A nanobody against an aminomethyltransferase folate-binding domain protein

The surface this nanobody covered was a stretch of beta strands and loops beside a helix, where hydrophobic side chains lay among several glutamates and an arginine. It belonged to an aminomethyltransferase folate-binding domain-containing protein from Rhodanobacteraceae, of which the sequence here may be a single domain. All the structures and binding outcomes below came from prediction, and none was measured.

Target: MSPTAPTLPAETLVIEGPDAAQFMHGQFTSPVLALSVGSWQFSAWLDATGRVRALFHLARLADQRWVLLLRGGQAGDLKNELSRFVFRARVELLVQPVGLLTAGPAMALHATEEAEGILHVGCGDHSIVIAAEAPGDDLRAMQIREGWPWLPAGAIGQYNAASLGLHHLGAVALDKGCYPGQEIVARLHYRGGNKRRLCRVMLSQAVAPDTRLKRVGDGAELHLLDAVGGDSGVTGLAVAHEDWLIASQDSHDALLTCGARARIVESWGE

Starting nanobody: QVQLVESGGGLVQAGGSLRLSCAASGSIPSNGIMGWYRQAPGKQRELVAAISSKGTTKYADSVKGRFTLSRDNAKNTVYLQMNSLKPEDTAVYYCNVWGFTLYWGQGTQVTVSS

Here is the predicted structure of the unmutated complex.
Amino acid sequence: MSPTAPTLPAETLVIEGPDAAQFMHGQFTSPVLALSVGSWQFSAWLDATGRVRALFHLARLADQRWVLLLRGGQAGDLKNELSRFVFRARVELLVQPVGLLTAGPAMALHATEEAEGILHVGCGDHSIVIAAEAPGDDLRAMQIREGWPWLPAGAIGQYNAASLGLHHLGAVALDKGCYPGQEIVARLHYRGGNKRRLCRVMLSQAVAPDTRLKRVGDGAELHLLDAVGGDSGVTGLAVAHEDWLIASQDSHDALLTCGARARIVESWGE
Amino acid sequence: QVQLVESGGGLVQAGGSLRLSCAASGSIPSNGIMGWYRQAPGKQRELVAAISSKGTTKYADSVKGRFTLSRDNAKNTVYLQMNSLKPEDTAVYYCNVWGFTLYWGQGTQVTVSS
């Protein structure tokens, strides 16, 4: 067992029924109606102010059956919040039993299949495998390298789509019709002004996910979303204030108020 | 194809007990989770309890400590022992074999009178 690679529980929600596609298309940020059976897309659910309430893989397994694999948060909470918008739609929302997430063999990006109670989510050079009893492999390192965040509790409802790198994921469409928060998404896309970006970071020592970190000197914030440990520190994804991205003549690690050193390795959202 | 047959529902007084059973037949997924959902009038179906092929269980908070799910793998049958029943447990109880393809039984009515 890796000392810093906890098992990721799978939080999944089935959405099923004759109105499922239309319901989700009106609520989620991605072009749901364009998704084929056997395919998945990143998608999100925003509040009216454009903050991300949920980030997930949206997989279409059959004409009227869809699965959301949440990237953070609880499927029960999502079901409860979404249910208030169902109204008269002929759709059922079903929380599935929690399984374990593991890394699997290479599978084409955006491909998905279910076999023998196992869901496979294609990620290109690897896959996400959800099974009740499969051994856990270290999925987080591969996902961090791709810039694919898992949202801790402190990040849910706190950031707009751009700050969490949702455009990098292809999770957000502007040419699909209305959804909650779209006005804010469009404004930031066309006008800019986003103060935060998703970054891959290296930290000199272990820091718990969901920790808000500050740079010594100017107090620039770094919110660690997810991390995996190495022998001498951690690699993770963080939401960084834009001040972290100002060009520097020195490639030295920055000192944080907690005593750790941090370096931005890669950023998304340019 | 999976076929599911529920039995054991009925009318019971509050504080009473019932035992539901569900026999599954057909091509049951090798990693399939069996369990129970319930649906009260005017509500969406909700997960009650689930059990893996290796006996790992999960219960909804509302039934934890009162309901016990067990599984006989040789018979592909699950049993839901429901104790200390409350009127809010009144619902149609559906057996399910979970994979991301869902298989449902016809349901069995449980009515708990106050």

Numbering runs sequentially along each chain, without an antibody scheme. Each variant was built on and compared with the template, meaning the best design up to that point.

1. T56R in CDR2 was predicted to leave the stability of the complex about the same. Thr56 had made no steady contact, and the longer arginine only grazed the target's Val98, Leu100, Ala132 and Glu133. It came near an acidic residue without forming a salt bridge, which may be why it added little. The starting design remained the template.

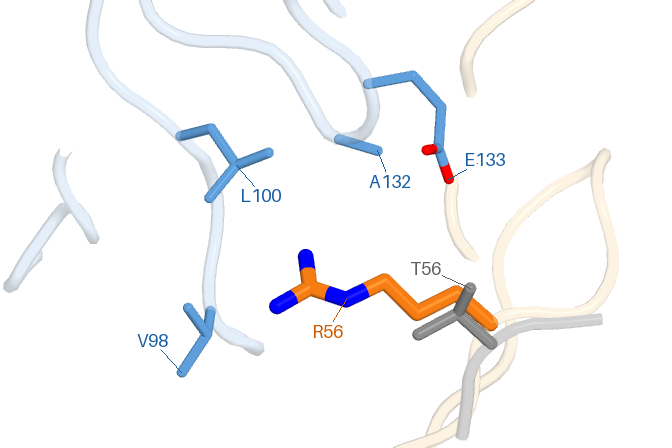
T56R beside target Val98, Leu100, Ala132 and Glu133, with the old side chain gray, the new one orange and the target's residues blue. These views use one predicted model apiece and draw its polar contacts as dashes; some don't hold up in repeat predictions, and the text doesn't count them.

2. S53Y in CDR2 with W98Y in CDR3 was predicted to destabilize the complex greatly. In the template, Ser53 had no steady partner, while Trp98 lay against the target's Gln96 and Pro97 and hydrogen-bonded to Gln96. The variant could not be placed on the target reliably, so neither tyrosine could be singled out as the cause. Both were dropped.

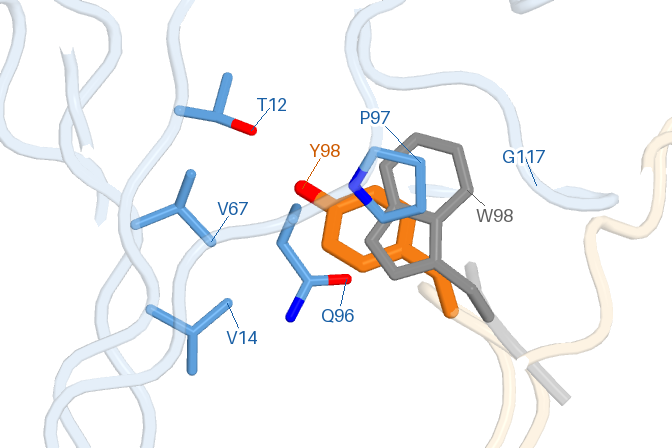
W98Y laid onto the earlier design's pose, near target Gln96, Pro97 and Gly117.

3. With G32R in CDR1, the complex was predicted to become more stable. Gly32 had only brushed the target's Glu116, whereas arginine hydrogen-bonded to that residue's backbone. The binder's Trp98 also traded its bond to target Gln96 for one to the Pro97 backbone, and gained contact with Ile130 and Ala131. The new bond and this repacking probably outweighed the loss of binder Lys54 from target Glu133 and of binder Phe100 from target Ile118. This variant became the template.

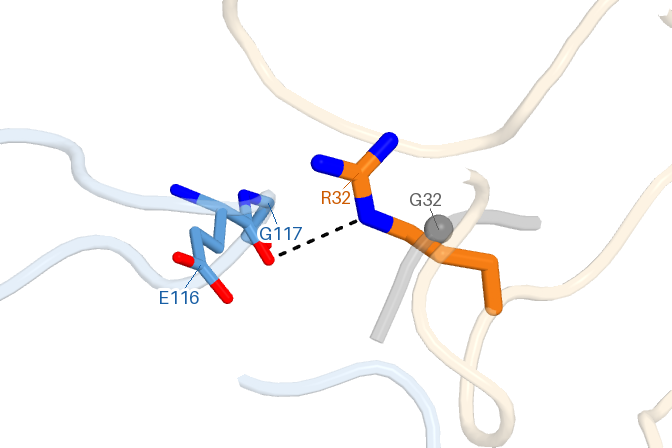
G32R next to target Glu116 and Gly117.

4. Combining I33F, S52R and F100N was predicted to destabilize the complex severely, and gave no dependable pose. Ile33 had rested on the target's Pro97 and Ala132, and Ser52 had skimmed Glu133. Phe100, in CDR3, had sat in a largely hydrophobic patch formed by target Thr12, Leu61, Val67, Glu114, Gly117, Leu119 and Ile130. A small polar amide would be a poor substitute there, although the two bulkier replacements may also have contributed. None was kept.

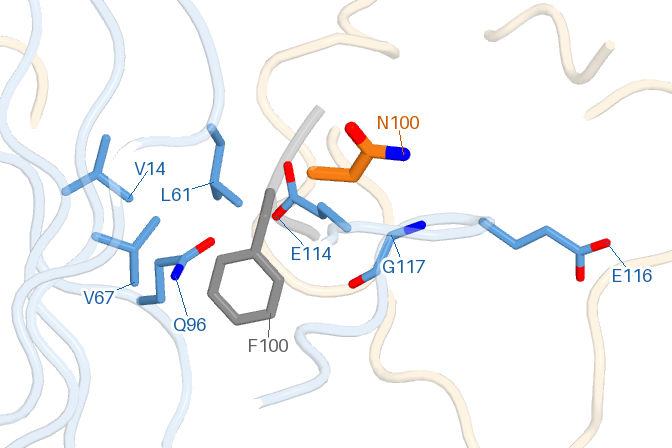
F100N with target Leu61, Val67, Glu114 and Gly117 nearby.

5. G99M in CDR3 was predicted to destabilize the complex. Gly99 had made a backbone hydrogen bond to the target's Gln96, while methionine only lightly touched Gln96, Pro97, Val98 and Gly117. The binder's Ser53 also lost a bond it had been making to target Glu133. In this setting, hydrogen bonds seem to have been given up without firm packing in return, and the template stood.

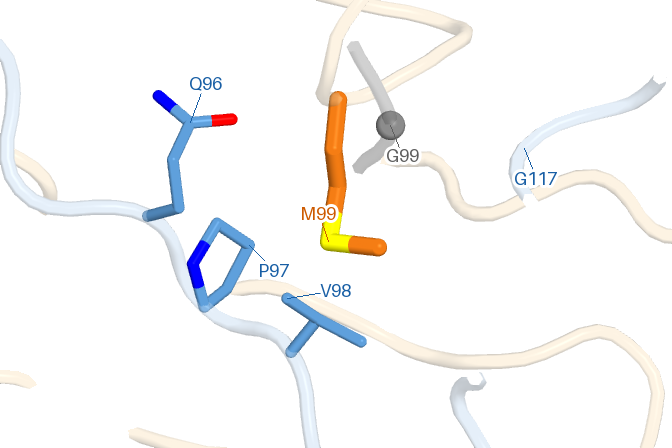
G99M near target Gln96, Pro97, Val98 and Gly117.

6. A large predicted destabilization followed from S52N, W98K and F100E, with no trustworthy pose to inspect. Ser52 had contributed little, but Trp98 had covered the target's Pro97, Ile130, Ala131 and Ala132, and Phe100 had filled its patch. Burying charges on these mostly nonpolar surfaces would be costly, and glutamate at 100 would also face the target's Glu114. The effects could not be separated, and all three changes were discarded.

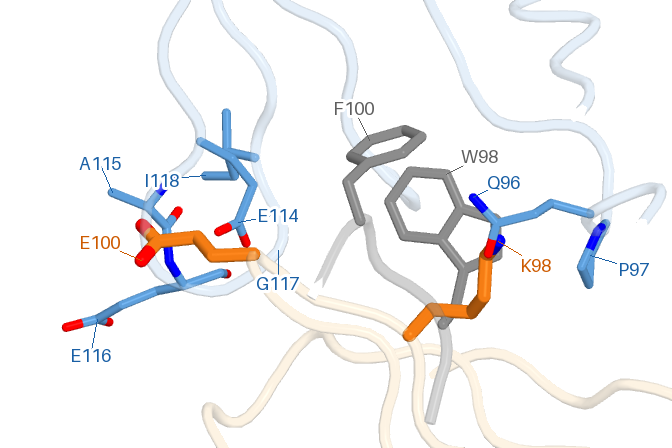
F100E and W98K laid onto the earlier design's pose, by target Gln96, Pro97, Glu114 and Gly117.

7. W98G with G99R was predicted to neither stabilize nor destabilize the complex appreciably. Glycine lost the tryptophan's contacts, but Arg99 took over hydrogen bonding to the target's Pro97 backbone, in place of Gly99's bond to Gln96. The binder's Leu102 gained contact with target Gln96, while its Arg32, Ile33 and Ser53 let go of target Glu116, Ala132 and Glu133, respectively. The template was retained, but Trp98 was apparently replaceable, at least with arginine next door.

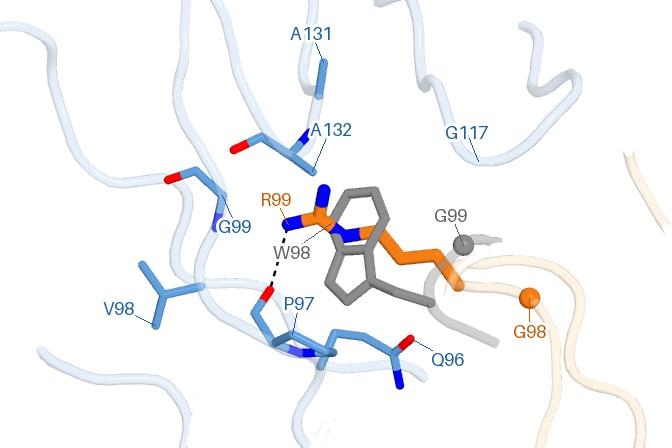
W98G and G99R alongside target Gln96, Pro97, Ala131 and Ala132.

8. R32V together with F100D was predicted to make the complex far less stable, and no convincing pose emerged. Valine's side chain could not supply Arg32's hydrogen bond to the target's Glu116 backbone. Aspartate offered a short, charged group to the patch where Phe100 had touched target Leu61, Val67 and Leu119. That mismatch was a plausible cause, though not an isolated one, and the pair was set aside.

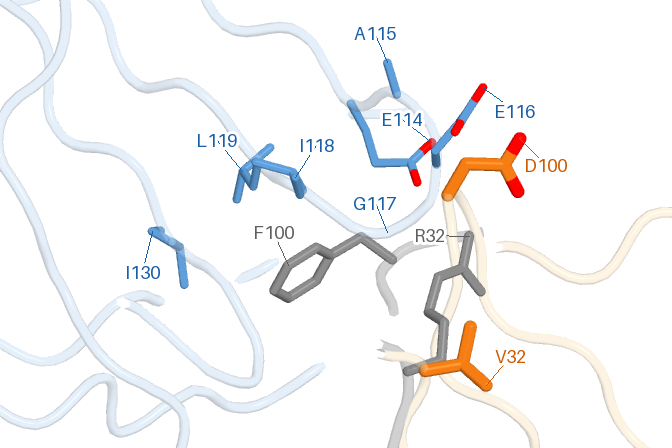
F100D and R32V laid onto the earlier design's pose, near target Glu114, Glu116, Leu119 and Ile130.

9. Three CDR2 changes, S52T, T56R and K58Q, were predicted to stabilize the complex. Where serine had hardly reached the target's Glu133, Thr52 pressed against it and hydrogen-bonded to it. Positions 56 and 58 had lacked steady contacts, but now Arg56 bonded to the target's Ala132 backbone, and Gln58 lay on Pro97 and Val98 and bonded to the Val98 backbone. At target Glu133, the binder's Lys54 regained contact and its Ser53 lost a bond. T56R alone had been neutral, so the gain probably involved one or both companions. All three entered the template.

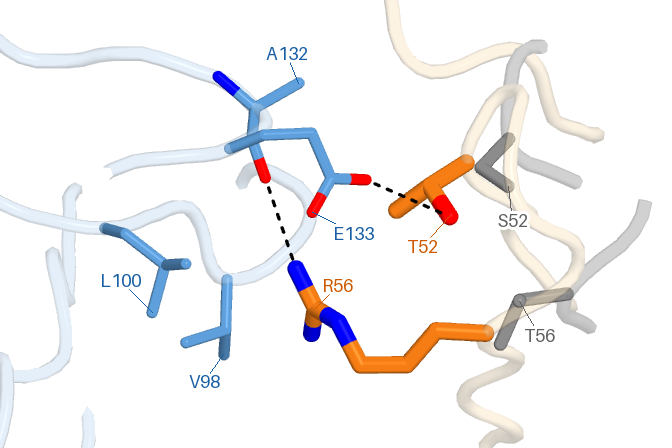
S52T and T56R beside target Val98, Leu100, Ala132 and Glu133.

10. F100P on its own was predicted to destabilize the complex. Proline kept the backbone bond to the target's Arg65 and contact with Leu61, Glu114 and Leu119, and added Ile118, but it no longer reached Thr12, Val67 or Ile130. Elsewhere, binder Arg32 met target Gly117, and binder Tyr37 lost its bond to target Gln96. The smaller ring probably left the patch underfilled, which suggested that size mattered as well as nonpolar character. Phe100 stayed.

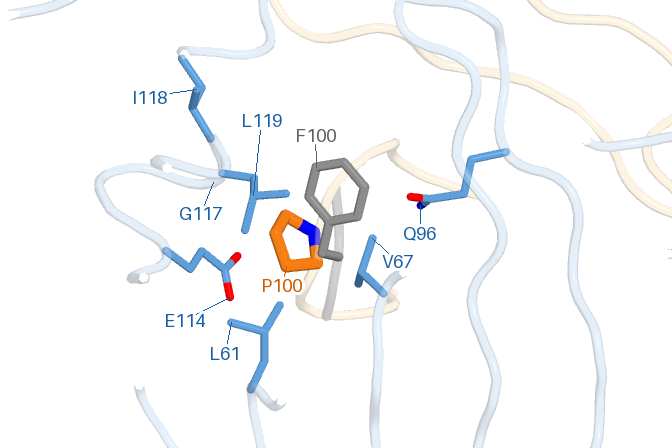
F100P among target Leu61, Val67, Glu114, Ile118 and Leu119.

11. Predicted stability hardly moved with L102D in CDR3. Leu102 had made only glancing contact with the target's Leu94 and Gln96, and aspartate formed a salt bridge with target Arg65. However, the binder's Tyr37 and Gly99 both lost hydrogen bonds to target Gln96, which may have cancelled the benefit. The change was not carried forward.

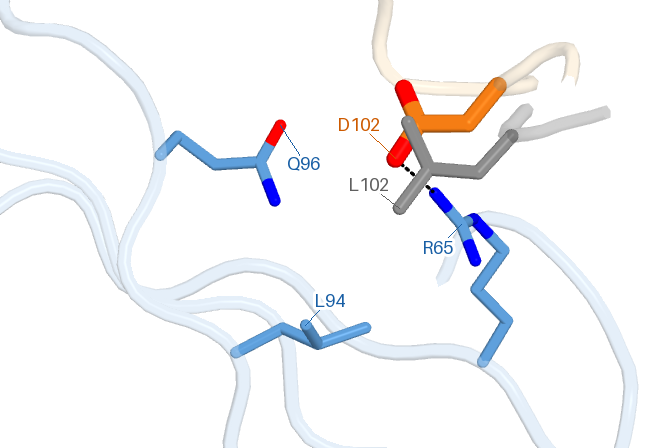
L102D with target Arg65, Leu94 and Gln96.

12. R32A paired with L102E was predicted to destabilize the complex. Alanine lost Arg32's bond to the target's Glu116 backbone, and glutamate, unlike aspartate, found no steady partner. The same two bonds to target Gln96 disappeared, and the binder's Phe100 exchanged target Leu61 for Gly117. Losses with no salt bridge to offset them could account for the result. The template was unchanged.

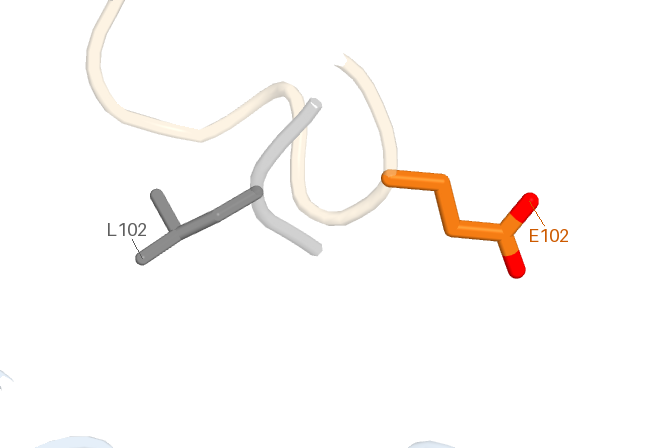
L102E with the old binder laid onto the new pose, and no target residue close enough to be drawn.

13. Making T57I in CDR2 along with G99M was predicted to stabilize the complex. Position 57 had no steady target contact before or after. Met99 settled against the target's Pro97, and the backbone bond to target Gln96 passed from the binder's Gly99 to its Phe100. Binder Arg56 gained a bond to the target's Val98 backbone, binder Trp98 moved from target Pro97 and Ile130 to Glu116, and binder Tyr37 left target Leu94. Since G99M had been unfavorable earlier, its effect may have depended on Ile57 or on the other CDR2 changes made since. Both changes joined the template.

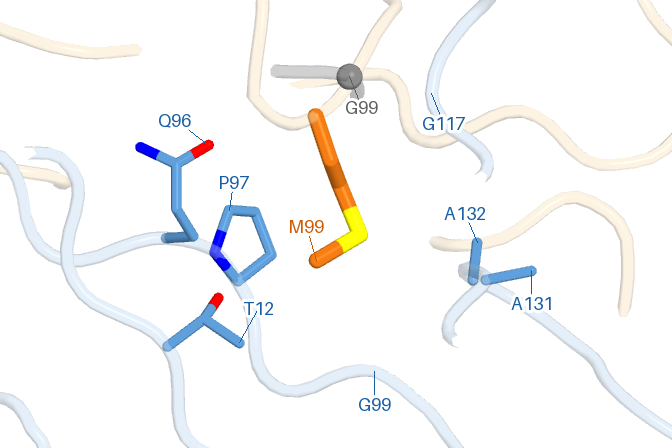
G99M near target Gln96, Pro97, Ala131 and Ala132.

14. W98G, this time alone, was predicted to stabilize the complex. Trp98 had by now been touching only the target's Glu116, and glycine made no steady contact. The binder's Ser30 gained two hydrogen bonds to that glutamate, and its Tyr37 returned to target Leu94. With Met99 on target Pro97, the bulky ring may have become an obstacle between CDR1 and Glu116. The change was kept.

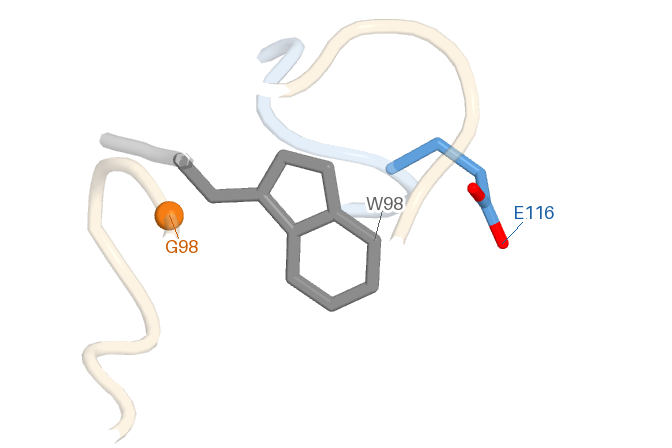
W98G next to target Glu116.

The best design overall carried G32R, S52T, T56R, T57I, K58Q, W98G and G99M. Its complex was predicted to be far more stable than the starting one, with a confidently modelled interface.

Final nanobody: QVQLVESGGGLVQAGGSLRLSCAASGSIPSNRIMGWYRQAPGKQRELVAAITSKGRIQYADSVKGRFTLSRDNAKNTVYLQMNSLKPEDTAVYYCNVGMFTLYWGQGTQVTVSS

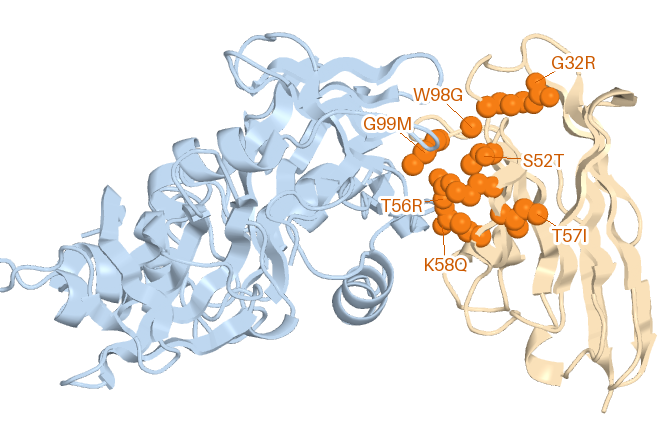
The whole final complex, with the target pale blue, the binder pale orange and the side chains that differ from the start as orange spheres.

Above all, the predictions favored a large hydrophobic side chain at binder position 100, with phenylalanine filling the patch around target Val67, Leu119 and Ile130. Beside it, the binder's Thr101 hydrogen-bonded to target Arg65 and Glu114. The binder's framework residues Tyr37, Gln44, Arg45 and Trp104 held the target stretch from Val91 to Gln96, though they were never varied.

On the target's loops, the predictions favored hydrogen-bond donors. Binder Ser30 engaged target Glu116, binder Thr52 and Arg56 engaged target Glu133 (the arginine finally through a salt bridge), and binder Gln58 reached the target's Val98 backbone. Arginine beat glycine at binder position 32, although it was no longer a steady contact in the final model. Nonpolar Ile33 and Met99 on the binder suited the area around target Pro97 and Ala132, and with that methionine present, glycine was preferred to tryptophan at 98.

The main thing to avoid was a small, polar or charged residue at binder position 100, although only proline was tested alone. An acidic residue at 102 brought no predicted gain, and in both cases it came with lost hydrogen bonds to the target's Gln96.